# Fitting a minibinder to a BON domain loop

How do you grip a stretch of protein with few polar side chains to hold? This site, on a BON domain-containing protein from Caldilineaceae, centres on a loop offering proline, methionine and exposed backbone, with charged residues nearby. A binder must cover the greasy parts without leaving polar groups stranded.

The target sequence: MNILPRKANYADAKIEAVAQQALATDPMIADPATFTISSRKGVIHIEGTVHRDEEQQRIETVVIAALQHMGLKYDRVANDLRVIHLAGTP

The starting 91-residue minibinder: SEEEGLAEEERELRRLEAASGRSEEAKQTLMEYMASEDVKRALREIAEEDRELGRRVRAARNAFELMGAMLRDKRFRRRFLRRLREVRRRR

Backbone model:
């Protein structure tokens, strides 16, 4: 039996590029340099720091919408952003 | 005049938006325009100052949808073009 165990073939580099471009064009994401997007076997890791709960959720929403719009298959999003509220800010 | 300048800028945006429906190169140009620091800053400032326009900026799912929303609504479009000029003067 000739079995080549290629489960899902994910275009990780394209996933990263599409996600990064979508975040770059979103005006409510102030500083995309404070976090990173990587994709490995379709698991999209979003890591870094934001200062508002809205940004944490919005980054994930924007990435997912962009991948769906482009028809790119992915496994899941691992949102590892940290929200660090500055003193006296909402 | 300021009014003539705004009208010319509007025509440029409409040409780019229309071309983006026909050309991958034009789509890339529109994305680069929307990703520029000045454009993003102008849109974010509007969203923080105007509750209705802020809702619309946040509701857009991508750069193309946001551009289309601006071009369909005269108040949004004029507010954006004026703010973009202000942002650029501050640099």
């Amino acid at each position: 039996m000739n079995i080549l165990p290629r489960k899902a073939n994910y275009a990780d580099a394209k996933i990263e590029a599409v996600a990064q471009q979508a975040l770059a064009t979103d005006p409510m994401i102030a500083d995309p340099a404070t976090f990173t997007i990587s994709s490995r076997k379709g698991v999209i890791h979003i890591e870094g720091t934001v200062h508002r709960d809205e940004e944490q959720q919005r980054i994930e929403t924007v990435v997912i919408a962009a991948l769906q719009h482009m028809g790119l298959k992915y496994d899941r999003v691992a949102n590892d952003l940290r929200v660090i509220h500055l003193a006296g800010t909402p | 005049s300021e009014e003539e300048g705004l009208a010319e800028e509007e025509r440029e945006l409409r040409r780019l938006e229309a071309a983006s429906g026909r050309s991958e190169e034009a789509k890339q140009t529109l994305m680069e325009y929307m990703a520029s620091e000045d454009v993003k800053r102008a849109l974010r400032e509007i969203a923080e100052e105007d509750r209705e326009l802020g809702r619309r900026v946040r509701a857009a799912r991508n750069a193309f949808e946001l551009m289309g929303a601006m071009l369909r609504d005269k108040r949004f479009r004029r507010r954006f073009l004026r703010r973009l000029r202000e942002v650029r003067r501050r640099r």

Every structure and binding effect here is computed, and none is measured. Each step mutates the baseline, the best design so far.

## Step 1: R58Y

Can tyrosine replace the binder's R58, in helix 4?

Prediction: It ranks far worse. The arginine rests against target M28, forms a salt bridge with E54, and hydrogen-bonds through its backbone to the target's own R58. Tyrosine cannot supply that salt bridge, and the variant has no reliable pose.

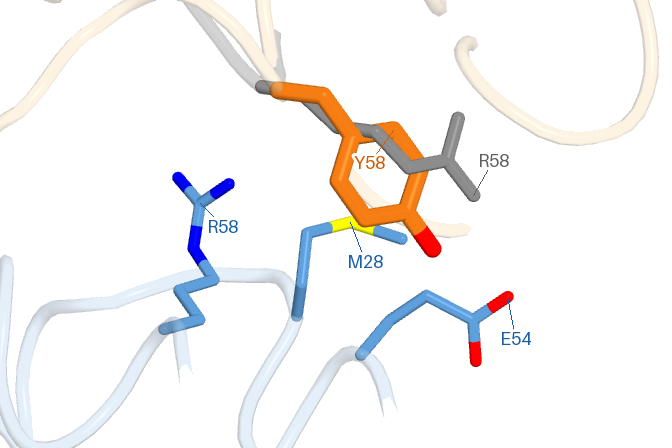
R58Y near target M28, E54 and R58, with the old side chain gray, the new one orange and target residues blue. Each close-up shows one of several predicted models, with close polar atoms joined by dashes; only those that persist from model to model count as bonds in the text.

## Step 2: K40S, R58K, A60D

What about serine in helix 3, lysine in helix 4 and aspartate in a loop?

Prediction: The trio is very harmful, leaving the placement uncertain. Binder K40 hydrogen-bonds to the backbone of target A24 and I29 and lies against A24 and P27; serine probably falls short. Lysine keeps the charge at 58, and A60 only grazes target R58, but their effects cannot be separated.

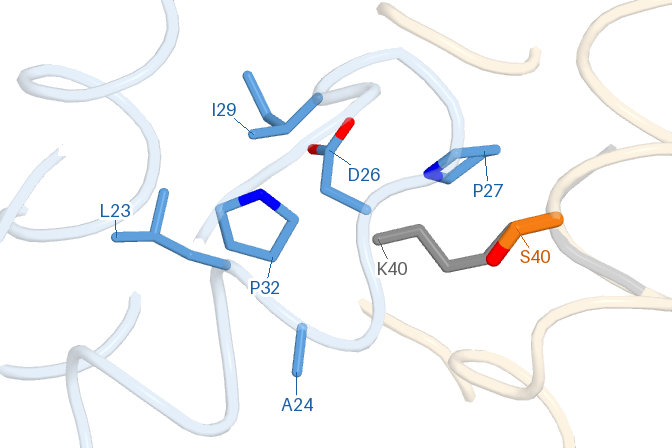
K40S overlaid on the baseline pose, near target A24, P27 and I29.

## Step 3: M34R, A47G, A63E

How do new charges and a glycine fare?

Prediction: Much worse, with no dependable pose. Binder M34 (helix 2) and A63 (helix 5) touch target T25, while A47 (helix 3) touches M28. Crowding charges around T25 could be costly, as could glycine's tendency to loosen helices.

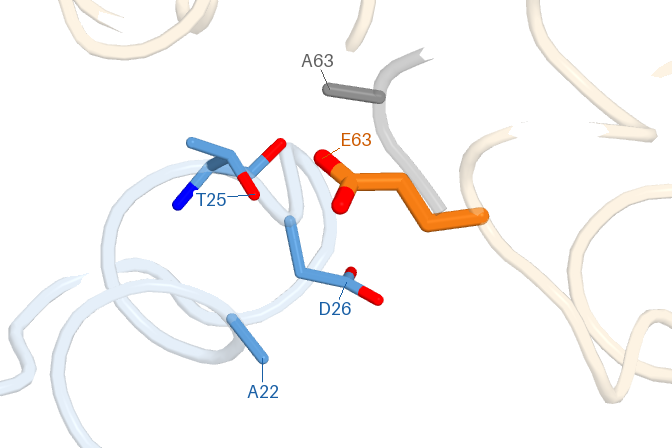
A63E overlaid on the baseline pose, near target T25 and D26.

## Step 4: R44W

Does tryptophan suit position 44 in helix 3?

Prediction: The mutation is strongly harmful. Binder R44 hydrogen-bonds to the backbone of target P27 and leans on M28 and A30. The variant docks without confidence, suggesting that a rigid ring cannot reproduce arginine's reach and polar tip.

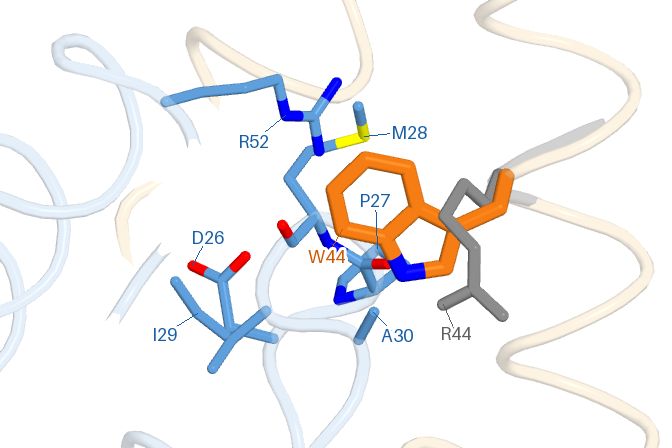
R44W overlaid on the baseline pose, near target P27, M28 and A30.

## Step 5: K40M, R44W, R58Q

What if these three basic residues become neutral?

Prediction: The design ranks far lower, its pose unresolved. Methionine cannot donate K40's hydrogen bonds, and glutamine cannot form a salt bridge with target E54. R44W is harmful alone, so this says little about the other two.

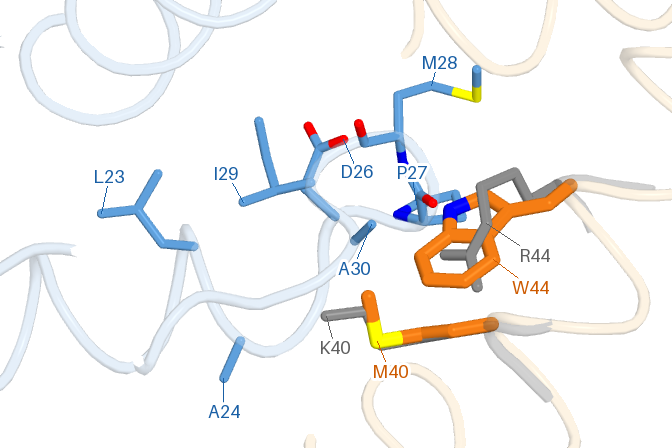
K40M and R44W overlaid on the baseline pose, near target A24, P27, M28 and I29.

## Step 6: K40F, R44E, R58Q

And with a ring at 40, an acid at 44 and glutamine at 58?

Prediction: This also ranks much worse, and no trustworthy pose emerges. The target loop's backbone carbonyls accept hydrogen bonds, which neither phenylalanine nor charged glutamate can donate. That may contribute, alongside the missing charge at 58.

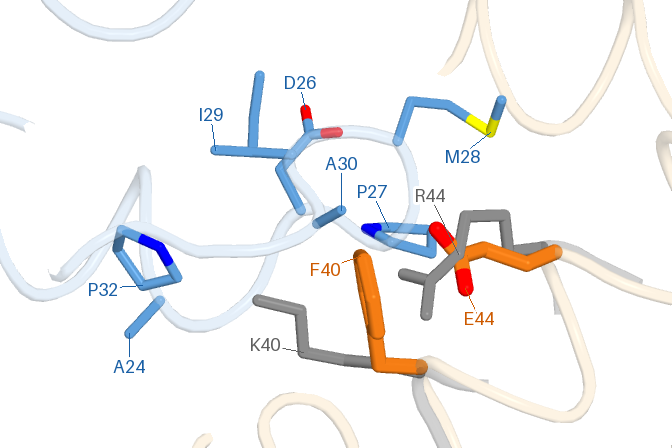
K40F and R44E overlaid on the baseline pose, near target A24, P27 and I29.

## Step 7: L43I, R58W, R61D

Can the binder take isoleucine, tryptophan and aspartate together?

Prediction: They are highly harmful, and the docking is uncertain. Binder L43 (helix 3) sits against target P27, while loop residue R61 merely brushes A65. Losing arginine at 58 could suffice, as step 1 suggests.

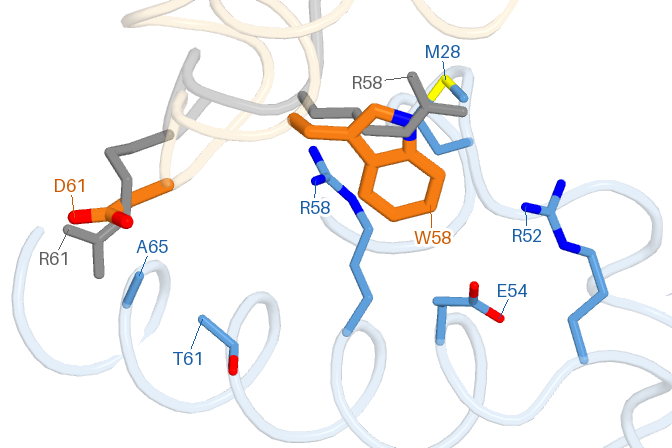
R58W and R61D near target M28, E54, R58 and A65.

## Step 8: A35L, R58K, A63L

Is there room for two leucines, with lysine at 58?

Prediction: The combination ranks far worse and lacks a credible pose. Binder A35 (helix 2) meets target A24 and T25, and A63 also meets T25. Leucines might crowd this patch, though lysine's shorter reach could matter too.

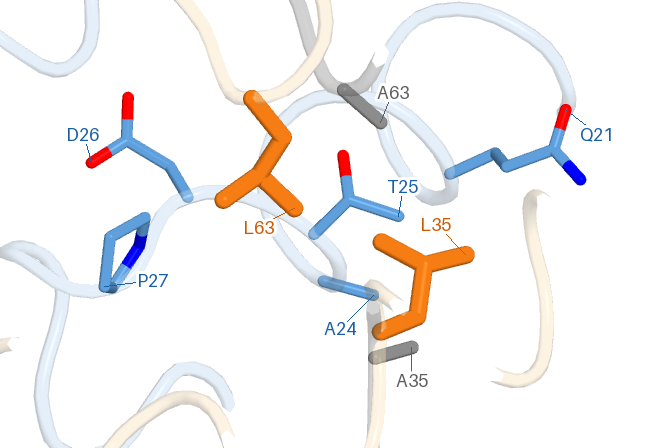
A35L and A63L overlaid on the baseline pose, near target A24 and T25.

## Step 9: A35L

What does this leucine do alone?

Prediction: It is very harmful by itself. No convincing pose remains, so the likely reading is that the space against target A24 and T25 fits a methyl group but not leucine.

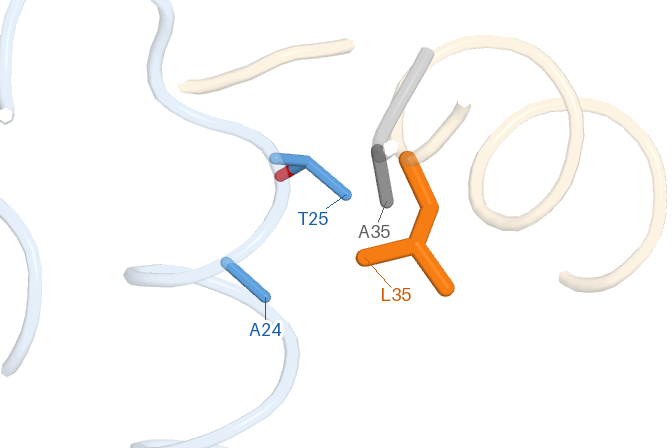
A35L beside target A24 and T25.

## Step 10: K40I

Can isoleucine stand in for the lysine?

Prediction: The ranking falls sharply. Isoleucine touches target T25 and P27, but the hydrogen bonds to A24 and I29 vanish. Binder R44 loses M28 and A30, and binder R58 loses its E54 salt bridge. New contacts from binder A60, R61 and F64 to target R58, T61 and H69 suggest that the binder shifts without K40's anchoring.

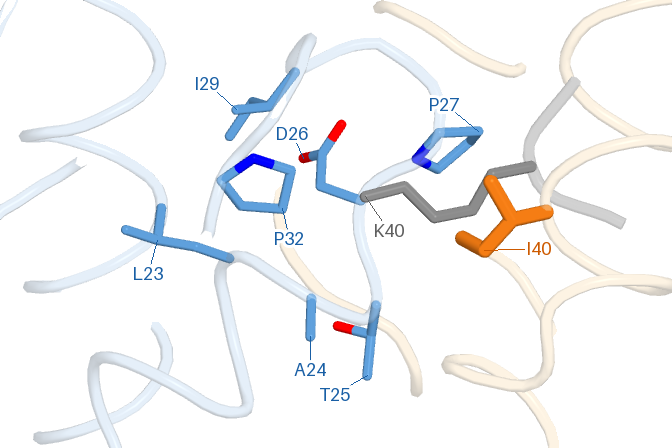
K40I near target A24, T25, P27 and I29.

## Step 11: M31T

What happens with a smaller, polar residue in helix 2?

Prediction: It ranks better, and M31T joins the baseline. Threonine contacts target Q21 just as methionine does, and binder R58 gains packing against target R58. A compact polar group may suit a glutamine neighbour, but the contacts do not clearly explain the gain.

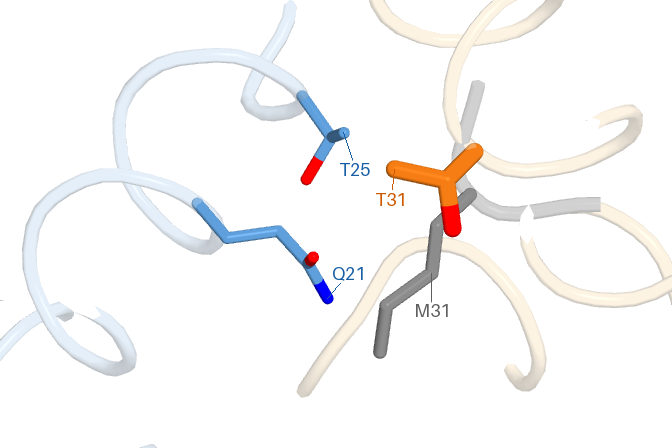
M31T near target Q21 and T25.

## Step 12: K40R

Is arginine interchangeable with lysine here?

Prediction: The swap is strongly harmful. Arginine keeps the contact with target P27 and the hydrogen bond to I29, but leaves A24, instead bonding to A30's backbone and touching P32. Both I40 and R40 lose A24, suggesting that lysine's geometry matters beyond its charge.

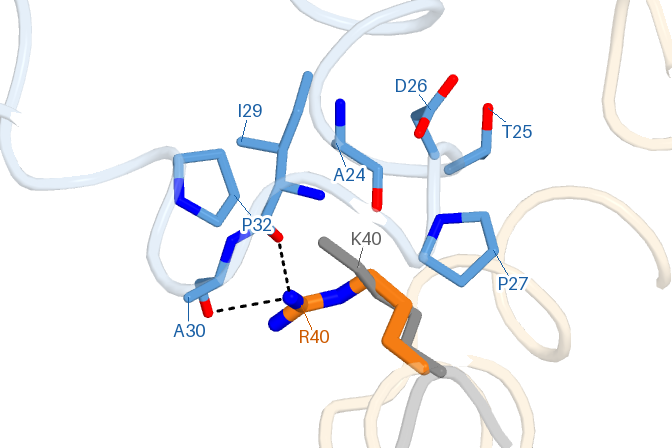
K40R near target A24, P27, I29, A30 and P32.

## Step 13: L43F, R44I, A63R

How does the interface respond to phenylalanine, isoleucine and arginine?

Prediction: The variant ranks much worse, with no clear placement. Isoleucine cannot make R44's hydrogen bond to target P27, while the other mutations add bulk where the baseline meets P27 and T25. Any could be responsible.

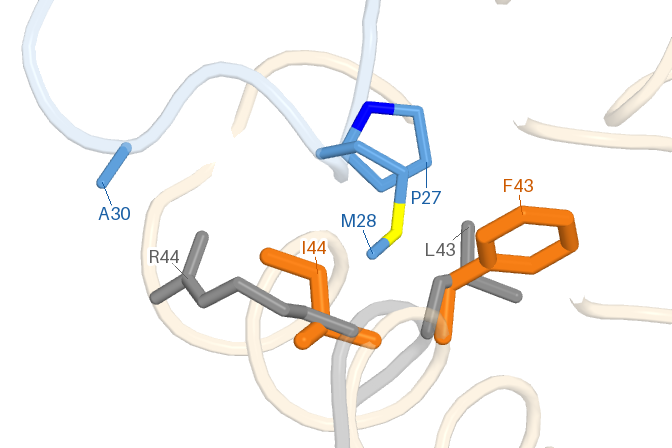
R44I and L43F overlaid on the baseline pose, near target P27, M28 and A30.

## Step 14: M34A, A47S, E48Y

What about trimming helix 2 and adding hydroxyls to helix 3?

Prediction: Together they are helpful, and all three enter the baseline. Binder A34 still touches target T25, and S47 still touches M28. Y48 trades glutamate's salt bridge with target R52 for a hydrogen bond to it, and packs against both R52 and M28. Binder R44 also gains packing on P27. The ring's extra coverage is a plausible cause, but no mutation is tested alone.

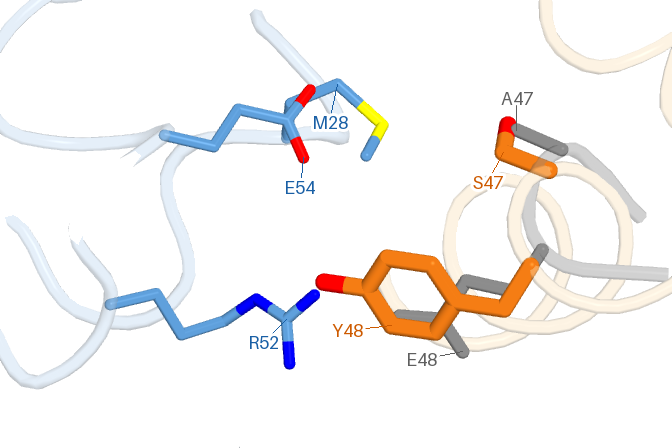
E48Y and A47S near target M28, R52 and E54.

## Step 15: R58D

What if the charge at binder position 58 is reversed?

Prediction: The reversal ranks far worse, without a reliable pose. Aspartate would probably repel target E54, arginine's salt-bridge partner, and offers little surface for M28.

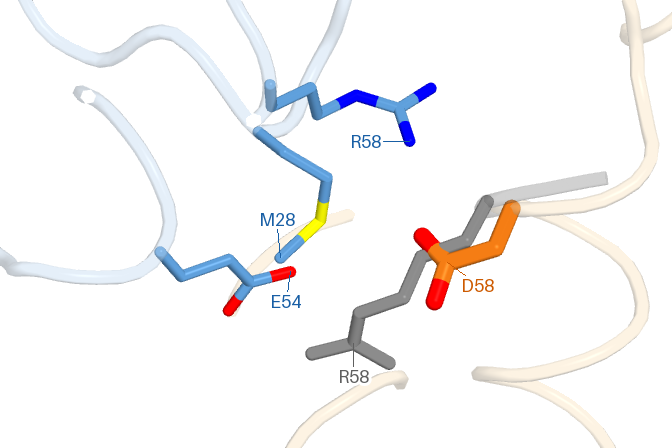
R58D overlaid on the baseline pose, near target M28, E54 and R58.

## Step 16: L43Q, R44Q, R58H

Can glutamines and a histidine serve at these positions?

Prediction: The set is very harmful, and the pose is doubtful. Q43 would put a polar group against target P27, while Q44 and H58 lack arginine's reach and dependable charge. Their individual shares are unknown.

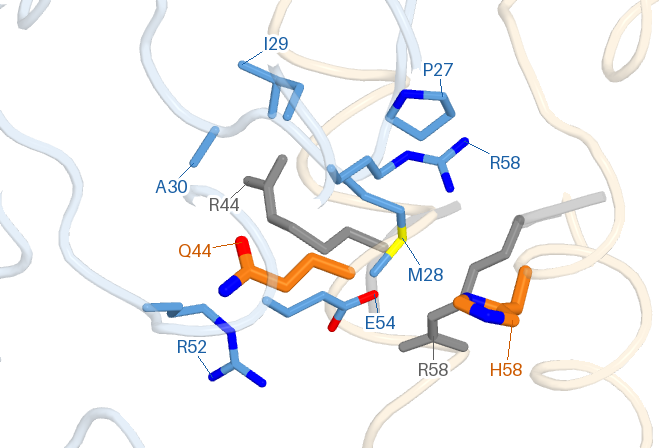
R58H and R44Q overlaid on the baseline pose, near target P27, M28, E54 and R58.

## What this target wants

The best design comes from step 14 and carries M31T, M34A, A47S and E48Y. It ranks better than the start, with a confidently predicted interface.

Its sequence: SEEEGLAEEERELRRLEAASGRSEEAKQTLTEYAASEDVKRALREISYEDRELGRRVRAARNAFELMGAMLRDKRFRRRFLRRLREVRRRR

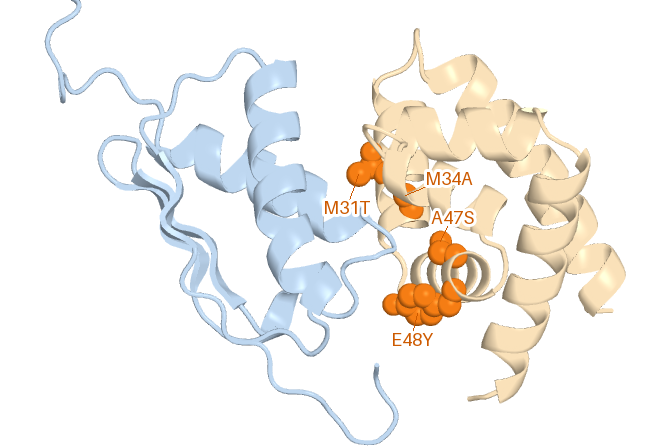
The final complex, with the target pale blue, the binder pale orange and mutated side chains as orange spheres.

The predictions favor long, basic side chains at three binder positions: K40 bonding to the backbone of target A24 and I29, R44 to that of P27, and R58 pairing with E54. Every variant that changes one ranks far worse, even K40R.

Around them, the favored design covers target P27 and M28 with L43, V57 and L66, and adds S47 at M28 and Y48 across M28 and R52. Facing target Q21, A24 and T25, it uses the small residues T31, A34, A35 and A63. Of these supporting choices, only T31 and A35 are backed by single mutations.

The predictions argue against bulk at 35, a hydrophobic replacement at 40, tryptophan at 44, and a ring or an acid at 58.